A binding site crowded with charges poses a particular problem: water already solvates it well, and a partner must repay the cost of displacing that water. The site here, on a nuclear transport factor 2 family protein from Pseudomonadota, was largely helical, mixing acidic and basic side chains with a few nonpolar ones.

Target sequence: MSKSFPEITQAIQIYFDGLYEGNIEKLASIFHEDCHLFSISDNFLNWPRDKWLEIVSYRDSPAKLGLERHDKIIFIDLADSNTAVAKVQLAIPPRYFTDYLSLIRVNNNWQIISKTFRTEVHC

Starting nanobody: EVQLVESGGGLVQTGDSLRLSCAASGSLSGALSMAWFRQAPGKQRELVARVYRGGYTDYADFAKVRFTISRDTAKQTVYLQMSSLRPEDTAVYYCAVRILSKRYWGQGTQVTVSS

Here is the predicted structure of the unmutated complex.
């Protein structure tokens, strides 16, 4: 159990870095192939991981645009050695996100299986 | 290395149907999607339809009713079934696949719809 928190923290850091860099190899390494992303902030959004990765690959990354990042982990909660949730915050200014991530451990690797998120625009 | 070969294009009449095929050679390991794009003379290339791993699909608005994308994973082939063709569908149709950071294109197949 003590190894789960560092491992989940590392997985989330890969997510933060992958998104900031626009690095879809990093994102694919930590998002389960069957992961879906959900939001209702603008309209109902239900994207399979690979659609989201395609979108990320087409845009200029936050790093290329020189945007400030404000990544943080709010909490991690373990149900058992293979099942966890996390709440995180990150920014691609002027957009700020709060994510609820569901994580599972598959073949000794923690992977995000669901991302439900909320978007705020700060001007 | 992945190579994409389109087939099935040609000259047809308004109202006809066509089925385009795109066969991939090489490994599609890591592929995010396979897609059809089209480019009419003097226009920008535009998405027609895309199919993701797991079978999810996206369609351009003009294609939602008349076109269907599908694939045969075992044959590494993607299809575009086009129905009720119109002169404005005249374009070169391109197959594309994205494998993580790389995207591959076929050379295209011409579809011409006469009135």
């Amino acid at each position: 159990m003590s190894k789960s928190f560092p491992e989940i923290t590392q997985a989330i850091q890969i997510y933060f870095d992958g998104l900031y860099e626009g690095n879809i190899e990093k994102l694919a390494s930590i998002f389960h192939e069957d992961c879906h992303l959900f939001s209702i902030s603008d309209n109902f959004l239900n994207w399979p991981r690979d659609k989201w990765l395609e979108i990320v690959s087409y845009r200029d990354s936050p790093a290329k645009l020189g945007l400030e990042r404000h990544d943080k982990i709010i909490f991690i909660d373990l149900a058992d050695s293979n099942t966890a949730v996390a709440k995180v915050q990150l920014a691609i200014p002027p957009r700020y996100f709060t994510d609820y991530l569901s994580l599972i451990r598959v073949n000794n690797n923690w992977q995000i299986i669901s991302k439900t998120f909320r978007t705020e625009v700060h001007c | 290395e992945v190579q994409l070969v389109e087939s099935g294009g040609g000259l047809v009449q308004t109202g006809d149907s066509l089925r385009l095929s795109c066969a991939a050679s090489g490994s599609l390991s890591g592929a995010l999607s396979m897609a059809w794009f089209r480019q009419a003379p003097g226009k920008q290339r535009e998405l027609v339809a895309r199919v993701y791993r797991g079978g999810y699909t996206d369609y351009a608005d003009f294609a939602k009713v008349r076109f269907t994308i599908s694939r045969d994973t075992a044959k590494q082939t993607v299809y575009l079934q086009m129905s009720s063709l119109r002169p404005e569908d005249t374009a070169v149709y391109y197959c594309a696949v994205r494998i993580l950071s790389k995207r591959y294109w076929g050379q295209g197949t011409q579809v011409t719809v006469s009135s």

All structures and binding effects described here were predicted by computation, and none was measured. Residues are numbered sequentially along each chain, without an antibody scheme. Each design was compared with the parent sequence, the best up to that point, and swaps always refer to the nanobody.

Relative to the starting sequence, Leu32Glu made the nanobody a far poorer predicted binder. In CDR1, the leucine had rested against the target's Asp50 and Leu53. The variant yielded no reliable model of the complex, but a carboxylate placed between an acid and a hydrocarbon would plausibly suit neither.

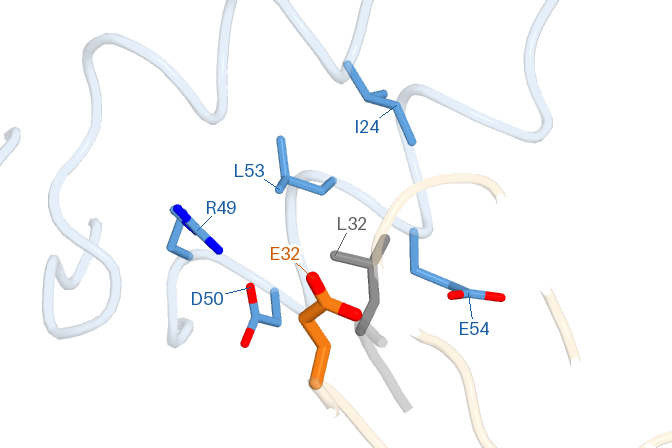
Leu32Glu near the target's Asp50 and Leu53, with the old side chain gray, the new one orange and target residues blue. Throughout, dashed lines are the polar contacts of just the one model drawn; some don't hold up in repeat predictions, and the text doesn't count them.

Under Arg98Lys, in CDR3, the modelled interaction was essentially unaffected. Arginine had packed against the target's Glu54 and Ser57, forming a salt bridge with the first and a hydrogen bond with the second. Lysine kept only the packing on Glu54, suggesting that those polar bonds brought little net gain. The parent sequence stood.

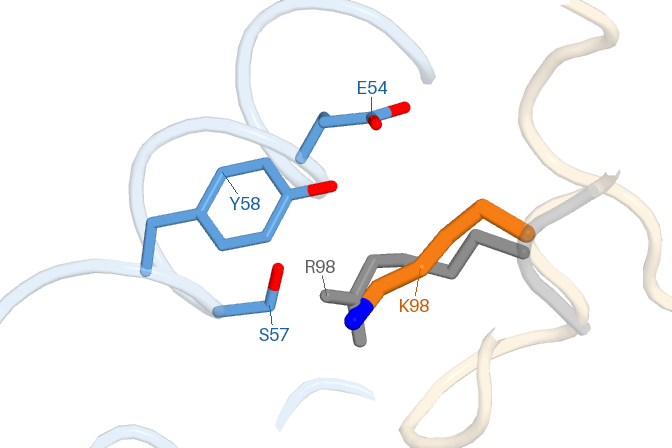
Arg98Lys with the target's Glu54, Ser57 and Tyr58.

Gly54Ser, in CDR2, was a probable improvement. Glycine had made no persistent contact, and serine only grazed the target's Pro48. So light a touch hardly explained the gain, though serine may have restricted a flexible loop. This design became the parent sequence.

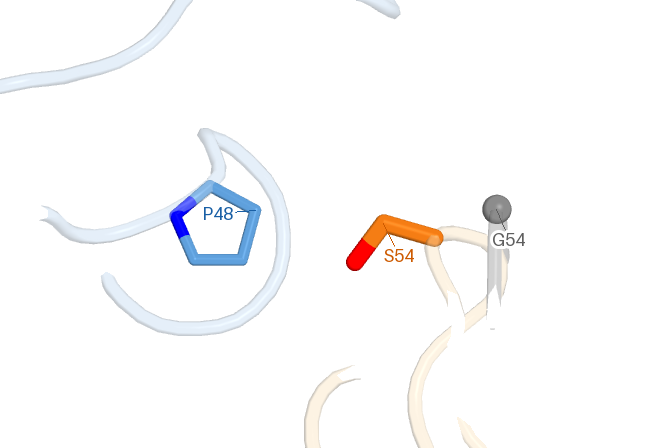
Gly54Ser beside the target's Pro48.

Following Ala31Leu and Arg98Lys together, the complex showed improved predicted binding. Position 31 in CDR1 brushed the target's Asp50 both before and after. Lys98 exchanged arginine's salt bridge with the target's Glu54 for packing on Glu54 and Tyr58 and a hydrogen bond to Ser57. The nanobody's Leu32 and Ser101 gained packing on the target's Glu54 and Ile24, respectively, while hydrogen bonds from its Arg50 and Ser101 backbone were lost. Arg98Lys had been neutral earlier, but Ala31Leu was never tried alone, so the credit stayed with the pair. Both joined Ser54 in the parent sequence.

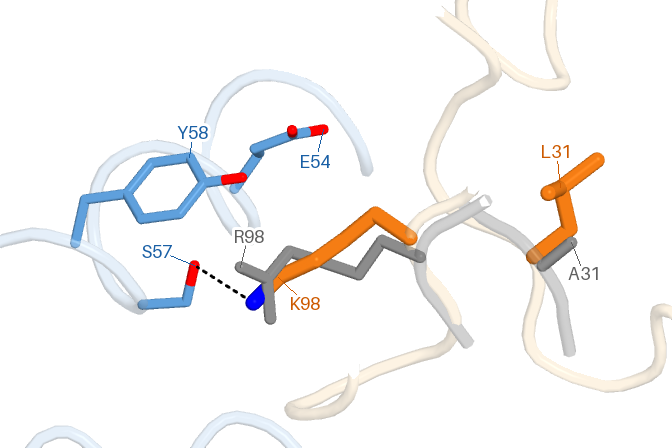
The design with Arg98Lys and Ala31Leu, showing the target's Glu54, Ser57 and Tyr58.

For Asp58Trp, the direction of computed binding was sharply downward. This CDR2 aspartate had formed a salt bridge with the target's Lys51, whereas tryptophan found no lasting partner. The nanobody's Tyr56 picked up a hydrogen bond to that lysine, apparently a poor substitute for a complementary charge.

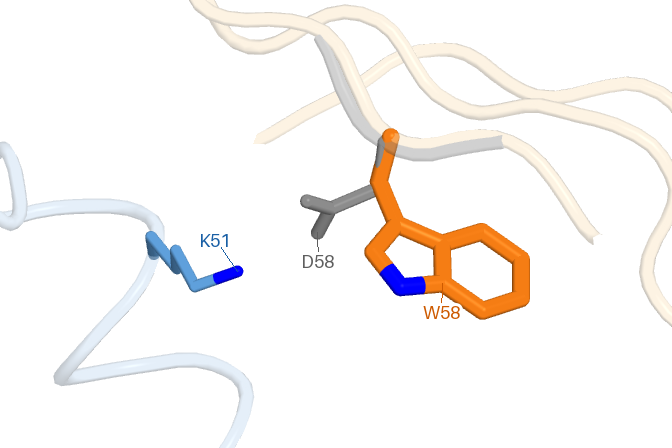
Asp58Trp and the target's Lys51.

Against the parent sequence, Arg53Tyr produced a poorer predicted binder. From CDR2, arginine had formed salt bridges with the target's Glu33 and Asp50, also packing on Glu33 and hydrogen bonding to its backbone. Tyrosine merely skimmed both acids. Their attraction for the guanidinium group seemed to outweigh any repulsion from the target's nearby Arg49.

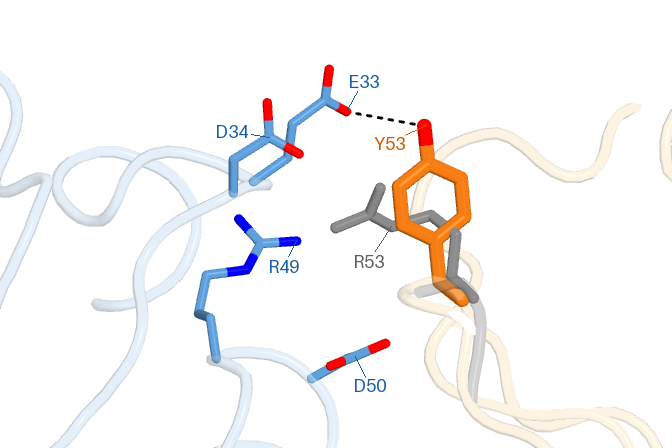
Arg53Tyr among the target's Glu33, Asp34, Arg49 and Asp50.

With Arg53His and Ser54Val, the modelled interaction was strongly disfavoured. Histidine, shorter and mostly uncharged at neutral pH, lost both salt bridges and scarcely reached the target's Glu33 and Asp50. Valine brushed the target's Glu33 and Asp34 as well as Pro48, offering the acids no polar partner. Either swap could have contributed.

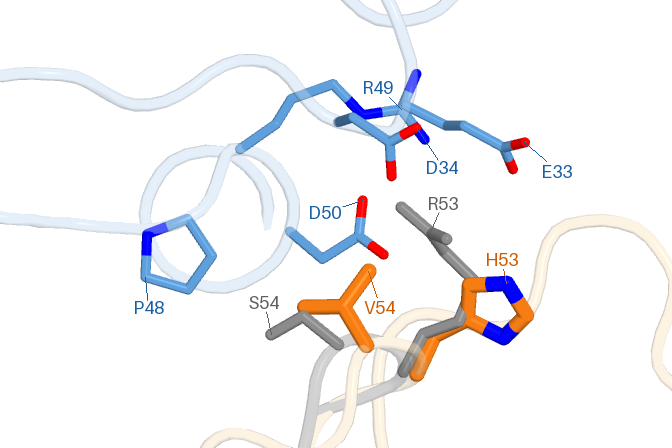
Arg53His and Ser54Val near the target's Glu33, Asp34, Pro48 and Asp50.

Tyr52Phe with Arg103Tyr amounted to a probable severe impairment. In CDR2, phenylalanine kept tyrosine's packing on the target's Asp50, Lys51 and Glu54. In CDR3, Tyr103 preserved arginine's packing and hydrogen bond with the target's Tyr58 and added a hydrogen bond to Glu54. Although the nanobody's Lys98 lost its packing on Tyr58, the contacts did not account for so large a fall. The missing hydroxyl and the missing positive charge both remained possible causes.

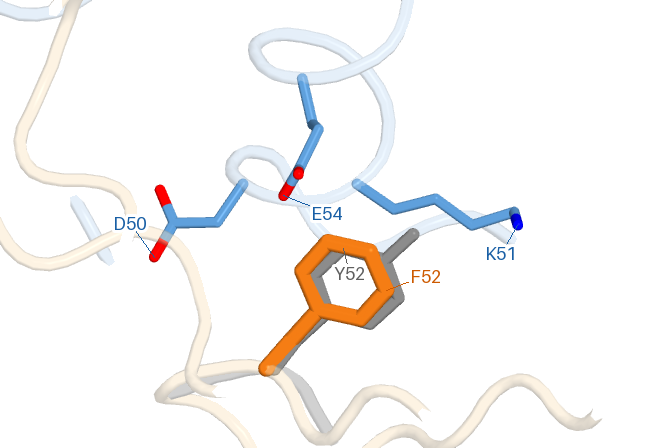
Tyr52Phe against the target's Asp50, Lys51 and Glu54.

After Arg53Tyr and Ser101Arg, the complex showed greatly impaired predicted binding. Tyr53 again forfeited the salt bridges. In CDR3, Ser101 had packed on the target's Ile24 and hydrogen bonded to Glu25; the longer arginine instead packed on the target's Ser57 and bonded to the backbones of Gly22 and Ser57. Because Arg53Tyr alone had cost less, Ser101Arg probably added harm, perhaps by abandoning contacts that suited a small side chain.

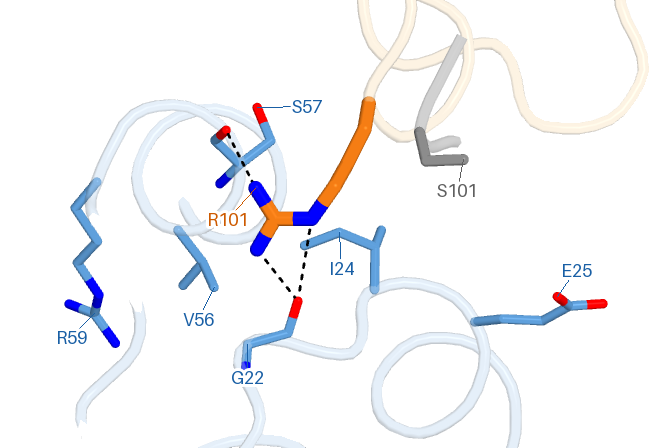
Ser101Arg with the target's Gly22, Ile24, Glu25 and Ser57.

With Leu32Lys, computed binding moved steeply downward. Leucine had packed on the target's Asp50, Leu53 and Glu54. Lysine retained only Asp50 and brought its charge close to the target's Arg49, while the nanobody's Ser33 lost its hydrogen bond to Glu54. Since both charges had fared badly at position 32, nonpolar packing appeared to be what mattered there.

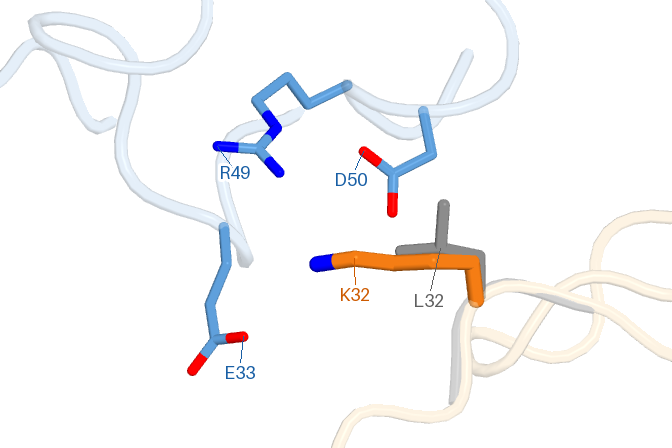
Leu32Lys near the target's Glu33, Arg49 and Asp50, with the old binder laid onto the new pose.

Tyr56Val, in CDR2, gave a predicted binder equivalent to the parent sequence, which was retained. Tyrosine had lain against the target's Pro48 and Lys51, and valine kept only the proline contact. A modest hydrophobic group seemed sufficient here.

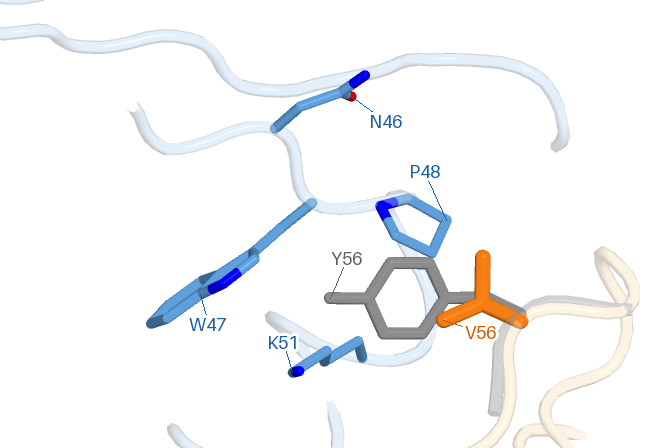
Tyr56Val beside the target's Pro48 and Lys51.

Under Tyr52Arg and Asp58Ser, the interaction was predicted to be heavily disfavoured, and no dependable pose emerged. The swaps removed the ring lying across the target's Asp50, Lys51 and Glu54, along with the acid that paired with Lys51. They may also have left that lysine facing a new positive charge, but their effects could not be separated.

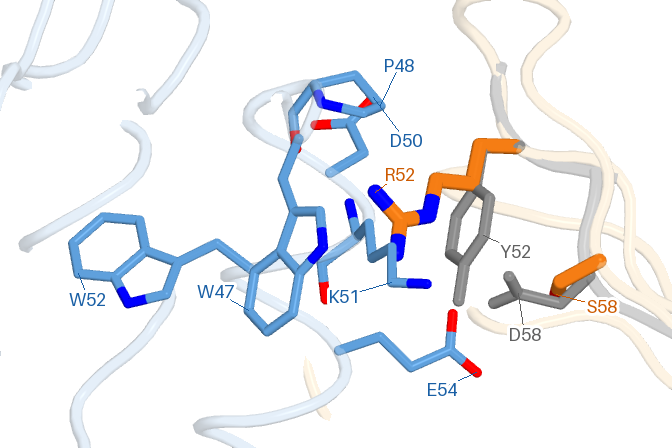
Tyr52Arg and Asp58Ser laid onto the earlier design's pose, near the target's Asp50, Lys51 and Glu54.

Arg53Val was a probable impairment. Valine made only glancing contact with the target's Asp50 and none with Glu33. A small aliphatic group had now fared much like an aromatic one, supporting the inference that arginine's charge and reach were the useful features.

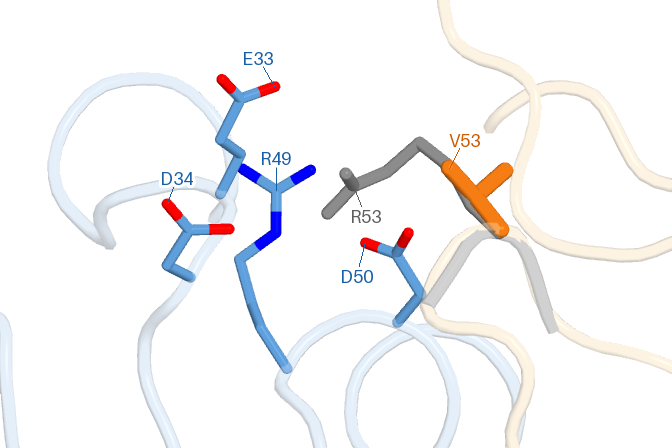
Arg53Val with the target's Glu33, Asp34, Arg49 and Asp50.

Following Arg50Lys, in CDR2, predicted binding was about unchanged. Lysine reproduced both arginine's packing and its salt bridge with the target's Glu54, so either cation seemed adequate. The parent sequence kept its arginine.

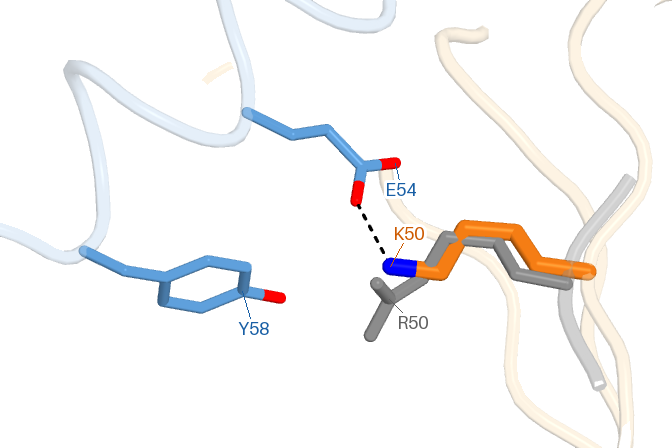
Arg50Lys with the target's Glu54 and Tyr58.

For Leu32Tyr with Ser54Asn, the predicted direction was far downward. No trustworthy complex was modelled to show what replaced leucine's packing or serine's light touch on the target's Pro48. Tyrosine may have been too bulky beside the target's Leu53, in keeping with the sensitivity of position 32, but the asparagine could not be excluded.

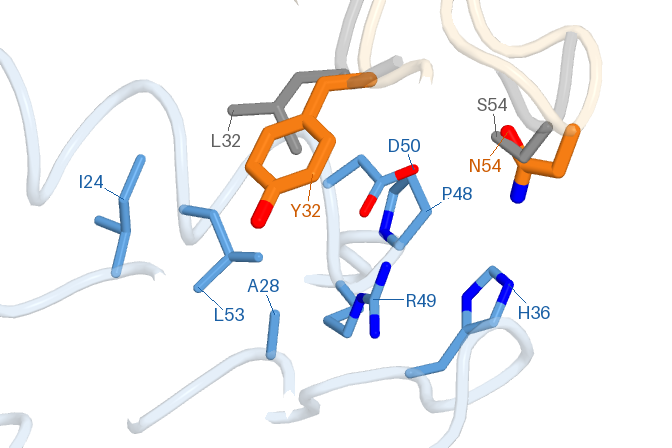
Leu32Tyr and Ser54Asn near the target's Pro48, Arg49, Asp50 and Leu53.

Relative to the parent sequence, Ser33Gln made a much poorer predicted binder. Both CDR1 side chains hydrogen bonded to the target's Glu54. With glutamine, however, the nanobody's Leu32 and Lys98 lost their packing on that glutamate, and Lys98 also left the target's Tyr58. New salt bridges from the nanobody's Lys98 and Arg103 to Glu54 did not compensate, suggesting that the longer side chain disturbed a close fit.

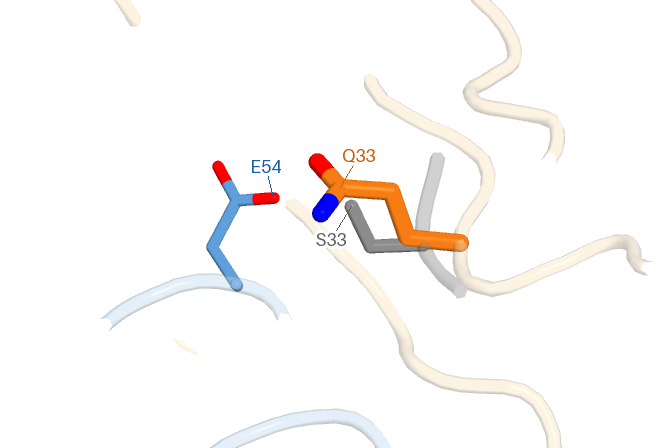
Ser33Gln and the target's Glu54.

The best design overall carried Ala31Leu, Gly54Ser and Arg98Lys. It was predicted to bind far better than the starting nanobody, through a confidently modelled interface.

Its sequence: EVQLVESGGGLVQTGDSLRLSCAASGSLSGLLSMAWFRQAPGKQRELVARVYRSGYTDYADFAKVRFTISRDTAKQTVYLQMSSLRPEDTAVYYCAVKILSKRYWGQGTQVTVSS

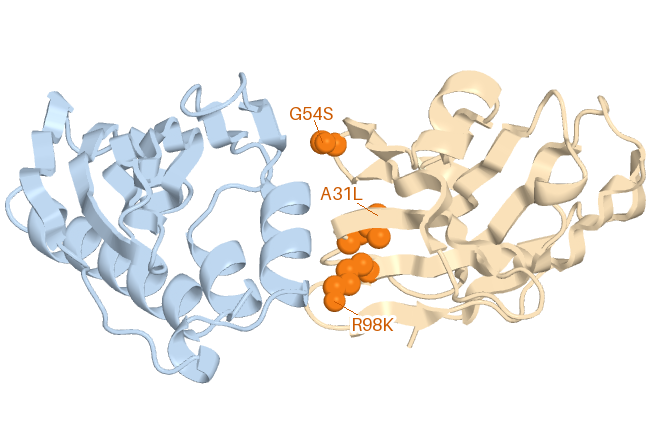
The whole final complex, with the target pale blue, the binder pale orange and side chains that differ from the start as orange spheres.

The predictions favoured a nanobody that matched the target's charges while packing closely along the helix bearing Asp50, Leu53 and Glu54. That meant leucine at position 32 against those residues, a small hydrogen-bonding serine at 33, arginine at 53 for the target's Glu33 and Asp50, and aspartate at 58 for its Lys51. Either arginine or lysine served at positions 50 and 98, beside the target's Glu54, and position 56 accepted tyrosine or valine against its Pro48. Serine was preferred to glycine at 54, and Leu31 helped in company with Lys98. The nanobody's Tyr52, Ser101 and Arg103 were best retained, although they were changed only in paired swaps. The changes to avoid were a charge at 32, a longer side chain at 33, and replacement of the charged residues at 53 or 58 with neutral ones.